The target was the ribosome association toxin RatA of Vibrio cholerae serotype O1.

Target sequence: MKQVSRSALVSFSAEQMFHLVNDVARYPEFLPGCSGSCVLEQSEAHMVASVDVSKAGISKTFTTSNQLTPGVSIAMSLVDGPFKTLRGGWFFTPLDEAACKVELRLEFEFSSKMIELAFGKIFNELTSNMVNAFTRRAKQVYGE

Starting binder sequence: LSEEFKEFLRELHENMTPAEAYIIIFMIMFMFMFVPDKESERQKELEALFDLGMQILREEAENN

Folding the sequences together gives this model.
């Protein structure tokens, strides 16, 4: 099993960042490859959501099942496709009332060590891109 | 693309399963969702990996 993580310190509260990441319905507004999204089920502790990704004339929809701890964490697992061992989690740690640490952890498993090593770098890049996308969005939504 | 990366693609083609090809296509699509394209050697490498994954899935379909 391979695990990668990325964190950033932001001048927005853990509650603000949790809400921003959990607002899947707004993903098409700011994610350039996201062509659509849908919240399929939602409660205070759970969400099932899908996102549509389009690039180079190819489209793919994927669906996640998320366990929510409001203002604290979002644990994600992919419910469709052949990659059932891809899991992720967002963690929001307050630094004070107006700042927090945002962390993304991704876990994956491949059948080959060669492929695991090769794609570990890609997963590192993915986690960095995901954290950066939401920190940029936070400035748009909450900042000036 | 570097010659080292091209040799890596050949090794992947010989060893990567169709299930792993699906995973790689998925990961690269997900990467593209979060970041706009930048002209770079890294972007070209990701596109080549995507194309390889698609080729492996097409070959599996043709072999059945």

All structures and binding changes described here were predicted by computation, not observed experimentally.

## Round 1: p.Ile23Gln

Ile23, in binder helix 2, lay against target Phe83 and Phe110. With the starting design as the baseline, p.Ile23Gln left predicted affinity about level and was not retained. Gln23 touched target Pro82 and Phe83 and hydrogen-bonded to the Pro82 backbone, perhaps offsetting the lost Phe110 contact.

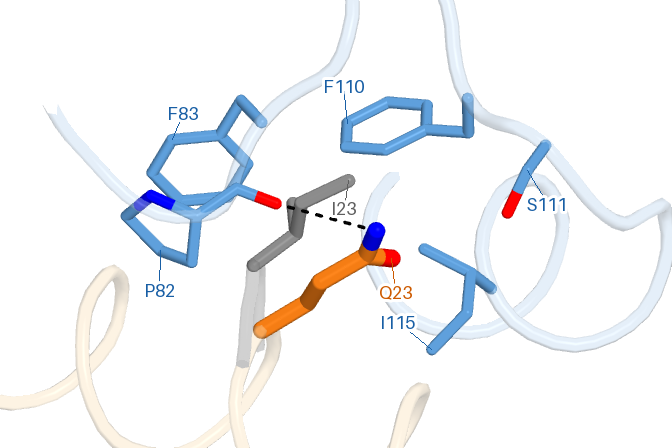
Binder p.Ile23Gln near target Pro82, Phe83 and Phe110, with the old side chain gray, the new one orange and target residues blue. Here and below, any dashes link polar atoms that lie close in one sampled model; the text goes by what most predictions agree on, which may be fewer bonds.

## Round 2: p.Tyr22Glu and p.Ile23Asn

Binder Tyr22 rested on target Pro82, and Ile23 on target Phe83 and Phe110. The binder was altered by p.Tyr22Glu and p.Ile23Asn. Its modelled grip stayed much the same, and neither was kept. In a shifted pose, Glu22 had no stable partner and Asn23 met target Pro82, suggesting that the original hydrophobic contacts were dispensable.

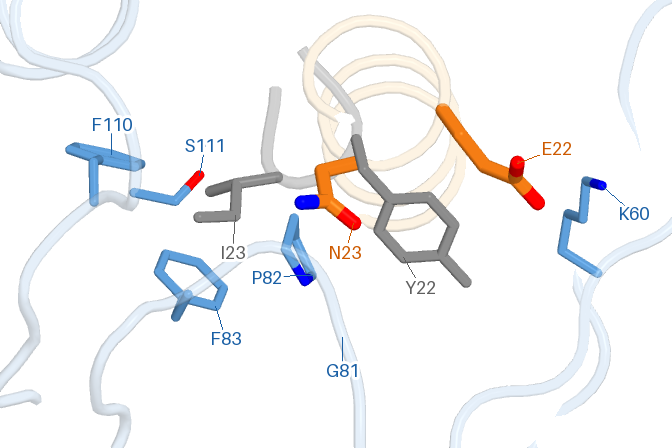
Binder p.Tyr22Glu and p.Ile23Asn near target Lys60, Pro82, Phe83 and Phe110.

## Round 3: p.Glu20His

Glu20, in binder helix 2, hydrogen-bonded to the backbone and side chain of target Ser111. For the p.Glu20His variant, binding was predicted to persist essentially unchanged, so the baseline stood. His20 leaned on target Phe110, apparently trading hydrogen bonds for packing of similar value.

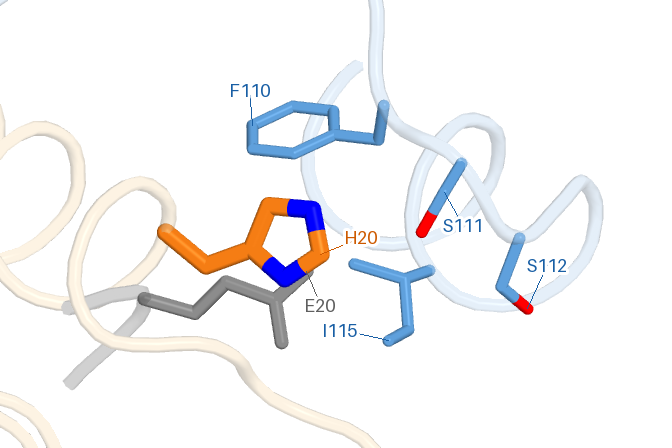
Binder p.Glu20His near target Phe110, Ser111 and Ser112.

## Round 4: p.Phe30Tyr and p.Val35His

Phe30, in binder helix 2, contacted target Phe62 and Leu126, while Val35 in the following loop touched target Asn129. Together, p.Phe30Tyr and p.Val35His held computed affinity near baseline and were set aside. Tyr30 met target Phe62 and Met130, and His35 added a hydrogen bond to target Glu125. The pose shifted, and losses elsewhere may have cancelled any benefit.

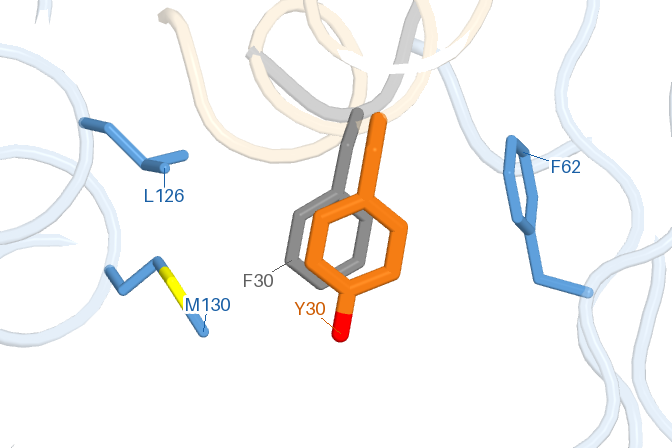
Binder p.Phe30Tyr near target Phe62, Leu126 and Met130.

## Round 5: p.Phe26Tyr and p.Arg42Ile

Phe26, in binder helix 2, sat against target Phe62, Leu78 and Leu86, and Arg42 in helix 3 formed a salt bridge with target Glu125. The binder received p.Phe26Tyr and p.Arg42Ile. Its predicted hold was much as before, and neither was adopted. The pose changed, placing Tyr26 against target Lys60, Phe62 and Gly81 to Phe83. Ile42 still touched target Glu125, and the salt bridge seemed inessential in this combination.

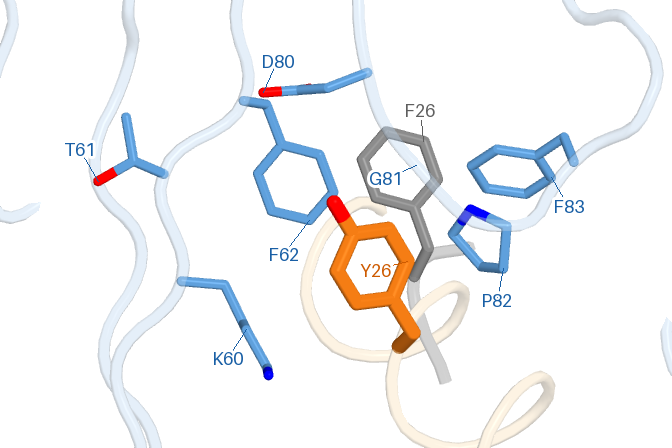
Binder p.Phe26Tyr near target Lys60, Phe62, Pro82 and Phe83.

## Round 6: p.Ile24Leu

Ile24, in binder helix 2, packed against target Phe119. For the p.Ile24Leu variant, modelled binding remained similar, and the baseline stood. Leu24 only grazed target Ile115 and Ala118, but new helix 1 contacts with target Leu117, Ala118 and Lys121 may have compensated.

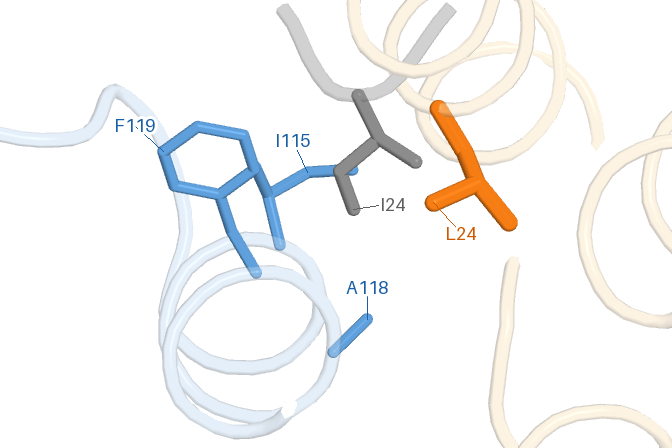
Binder p.Ile24Leu near target Ile115, Ala118 and Phe119.

## Round 7: p.Tyr22Asp and p.Phe32Gln

In binder helix 2, Tyr22 touched target Pro82 and Phe32 lay along target Lys55. Relative to the baseline, p.Tyr22Asp with p.Phe32Gln greatly raised predicted affinity, and both were carried forward. In a shifted pose, Asp22 formed a salt bridge with target Lys60, and Gln32 hydrogen-bonded to target Lys55.

Polar partners plausibly suited these lysines better than aromatic rings, although neither mutation was tested alone. Glutamate at position 22 had formed no such bridge in round 2, so side-chain length or the accompanying mutation probably mattered as well as charge.

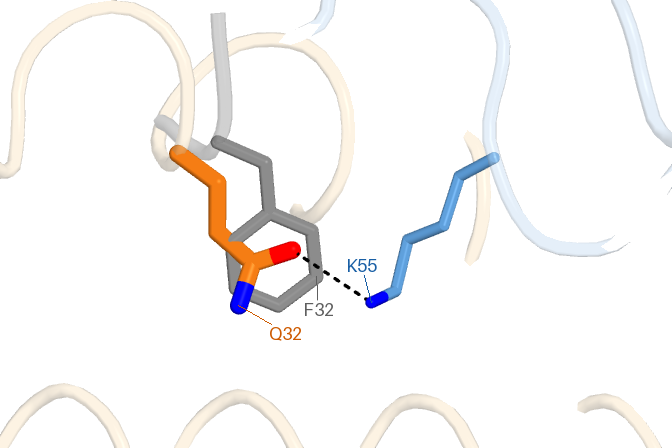
Binder p.Phe32Gln beside target Lys55.

## Round 8: p.Phe8Leu

Phe8, in binder helix 1, contacted target Leu117 and Ala118. The binder was altered by p.Phe8Leu. Its computed grip was about the same, and the baseline kept phenylalanine. Leu8 still reached target Leu117, suggesting that a smaller hydrophobic residue sufficed.

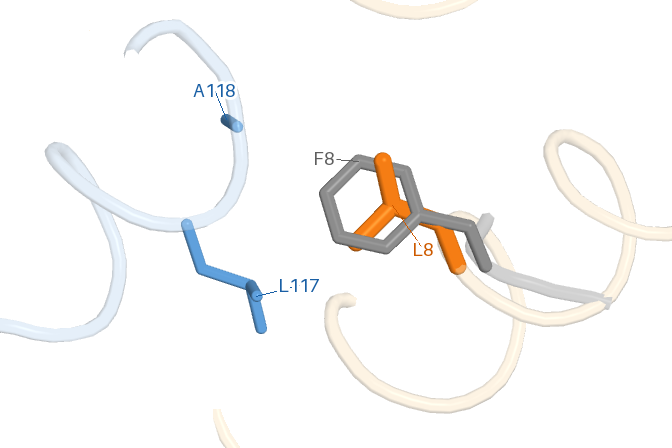
Binder p.Phe8Leu near target Leu117 and Ala118.

## Round 9: p.Glu11Tyr and p.Ile24Met

Glu11, in binder helix 1, had no consistent target contact, whereas Ile24 touched target Ile115 and Phe119. For the variant with p.Glu11Tyr and p.Ile24Met, binding was predicted to improve slightly, making it the baseline. Tyr11 lay against target Met114 and Leu117, and Met24 stayed on target Phe119. Covering that hydrophobic patch with a ring may have helped, but the two contributions were not separated.

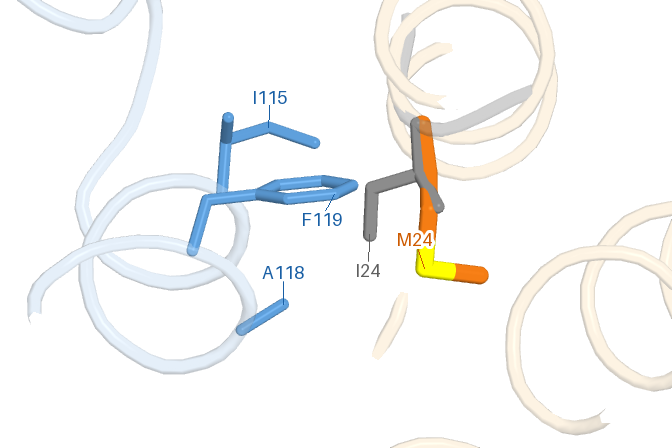
Binder p.Ile24Met near target Ile115, Ala118 and Phe119.

## Round 10: p.Phe50Trp

Phe50, in binder helix 3, rested on target Lys55 and Ala56. Against the baseline, p.Phe50Trp slightly raised modelled affinity and was adopted. Trp50 spanned target Lys55 and Ile58, so the larger ring possibly reached more nonpolar surface in this background.

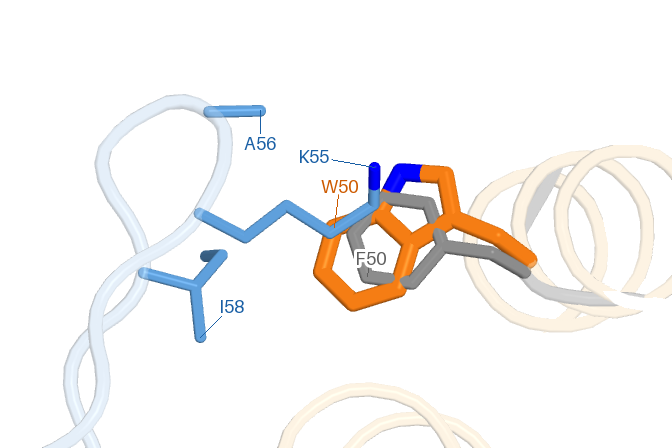
Binder p.Phe50Trp near target Lys55, Ala56 and Ile58.

## Round 11: p.Leu12Val, p.Met31Ile and p.Gln32Ser

Leu12, in binder helix 1, brushed target Met114 and Ala118. In helix 2, Met31 contacted target Phe119, Ile122 and Phe123, and Gln32 hydrogen-bonded to target Lys55. The binder received p.Leu12Val, p.Met31Ile and p.Gln32Ser. Its predicted grip loosened slightly, and all three were dropped.

Val12 met target Met114 and Ile31 kept the methionine's partners, while Ser32 only skimmed target Pro32. Serine was perhaps too short to reach the lysine, though the two β-branched residues, which tend to suit helices less well, could also have contributed.

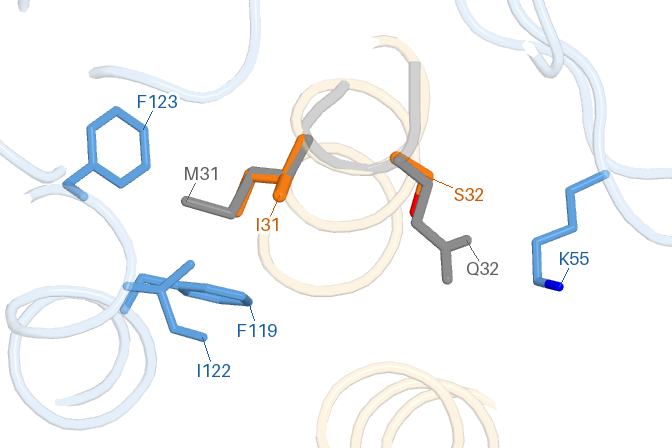
Binder p.Met31Ile and p.Gln32Ser near target Lys55, Phe119, Ile122 and Phe123.

## Round 12: p.Ile23Gln, p.Ile28Ala and p.Trp50Phe

In binder helix 2, Ile23 touched target Pro82 and Ile115, and Ile28 touched target Phe119. Binder Trp50 lay on target Lys55 and Ile58. For the variant combining p.Ile23Gln, p.Ile28Ala and p.Trp50Phe, computed binding improved, and it became the baseline.

Gln23 kept target Ile115, Ala28 kept target Phe119, and Phe50 returned to target Lys55 and Ala56. Binder Phe30 gained target Pro82 and Met130 in place of Leu126, while binder Gln32 lost its hydrogen bond. The small alanine may have let helix 2 settle differently. However, it was never tested alone, and the other two positions had been examined singly only in earlier backgrounds.

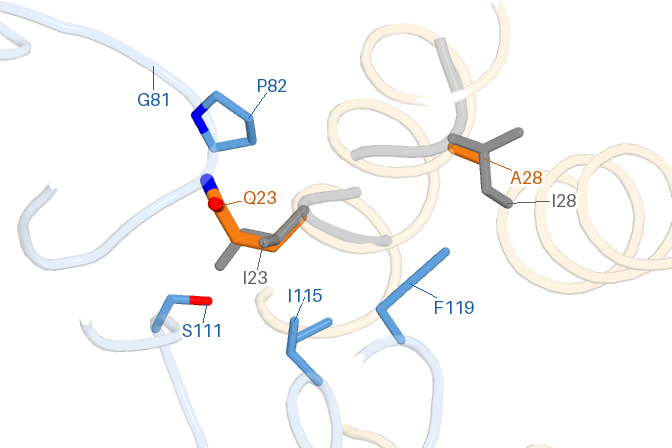
Binder p.Ile23Gln and p.Ile28Ala near target Pro82, Ile115 and Phe119.

## Round 13: p.Phe26Trp

Binder Phe26 lay across target Lys60 to Phe62, Gly81 and Pro82. The p.Phe26Trp mutation kept predicted affinity near baseline and was not retained. Trp26 added contact with target Asp80 and a hydrogen bond to the target Thr61 backbone. The site appeared to tolerate various aromatic rings, but the contacts did not explain the lack of gain.

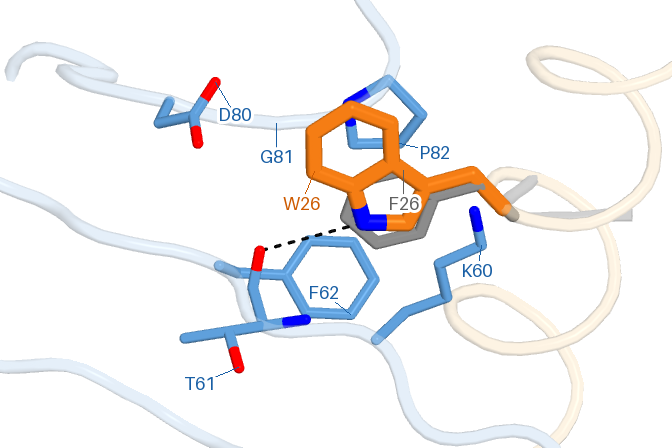
Binder p.Phe26Trp near target Thr61, Phe62, Asp80 and Pro82.

## Round 14: p.Glu47Gln and p.Met54Arg

In binder helix 3, Glu47 scarcely reached target Lys55, and Met54 touched target Ile58. The binder was altered by p.Glu47Gln and p.Met54Arg. Its modelled hold stayed about the same, and neither was kept. Arg54 preserved the isoleucine contact, and Gln47 formed a hydrogen bond to the lysine, perhaps worth little in competition with water.

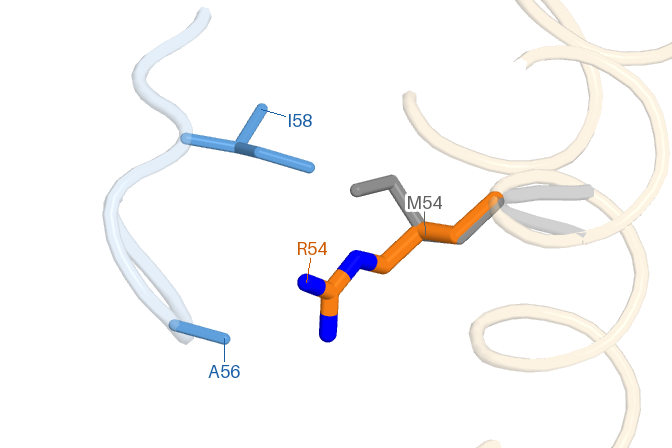
Binder p.Met54Arg near target Ala56 and Ile58.

## Round 15: p.Met33Thr

Met33, late in binder helix 2, nestled against target Leu31, Cys34 and Val53. For the p.Met33Thr variant, binding was expected to persist largely unchanged, and the baseline stood. Thr33 made only glancing contact with those residues and target Pro32, implying that close packing here was not essential.

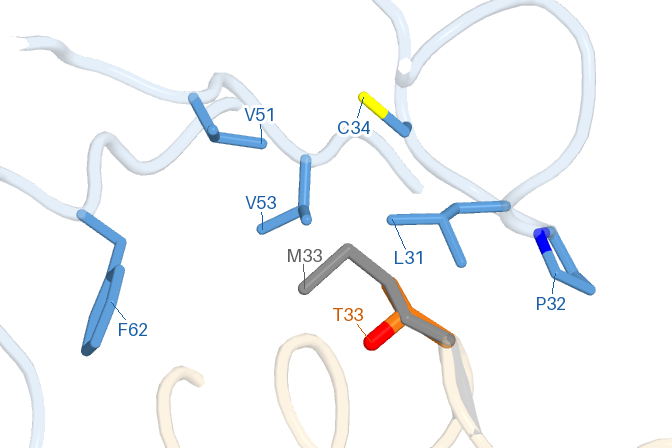
Binder p.Met33Thr near target Leu31, Pro32, Cys34 and Val53.

## Round 16: p.Phe8Leu

Binder Phe8 still contacted target Leu117 and Ala118. Against the current baseline, p.Phe8Leu slightly raised predicted affinity and was retained. Leu8 kept target Leu117, while binder Tyr11, Arg42 and Leu49 gained contacts with target Leu117, Glu125 and Ala118, respectively. Because the same mutation was neutral in round 8, its benefit probably depended on intervening changes, possibly the neighbouring Tyr11.

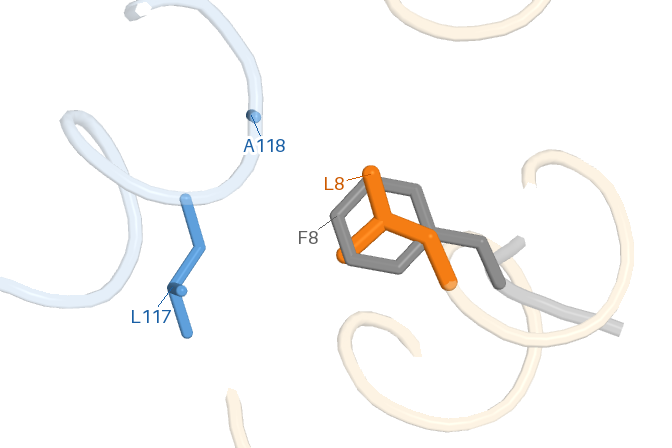
Binder p.Phe8Leu beside target Leu117 and Ala118.

## Final design and target preferences

The round 16 variant was the best overall, with a confidently modelled interface and far better predicted binding than the start. It carried p.Phe8Leu, p.Glu11Tyr, p.Tyr22Asp, p.Ile23Gln, p.Ile24Met, p.Ile28Ala and p.Phe32Gln.

Final binder sequence: LSEEFKELLRYLHENMTPAEADQMIFMAMFMQMFVPDKESERQKELEALFDLGMQILREEAENN

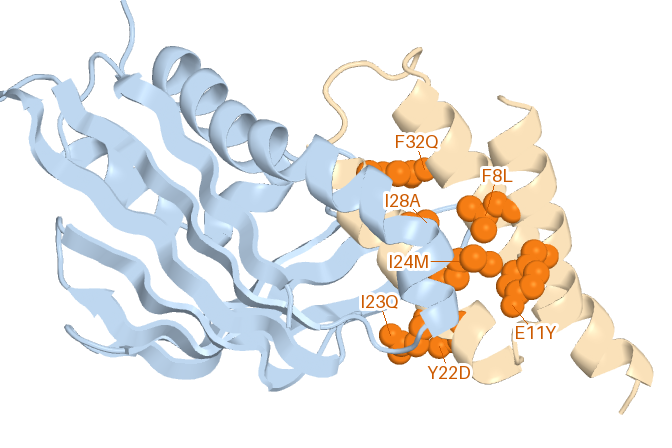
The final complex, with the target pale blue, the binder pale orange and side chains differing from the start as orange spheres.

The predictions favored a hydrophobic face on binder helix 2 as the core of the interface. Its Phe26, Met27, Phe30, Met31 and Phe34 covered a target surface including Phe62, Pro82, Phe83, Phe119, Leu126 and Met130, while binder Met29 lay along the target strands bearing Val53 and Ile58. Binder Met24 and the small Ala28, joined by Leu46 and Leu49 from helix 3, surrounded target Phe119. In helix 1, leucine at position 8 and tyrosine at 11 suited the target's Met114 and Leu117 patch.

Beside this core, the predictions favored polar partners for target Lys60 and Lys55, with binder Asp22 and Gln32 together giving the largest gain. Binder positions 20, 23 and 33 tolerated substitution, position 26 accepted each aromatic residue tried, and position 50 accommodated phenylalanine or tryptophan. The predictions argued against keeping the aromatic pair at 22 and 32 and, more mildly, against combining serine at 32 with β-branched residues at 12 and 31. An added hydrogen bond was not in itself a reliable sign of stronger predicted binding.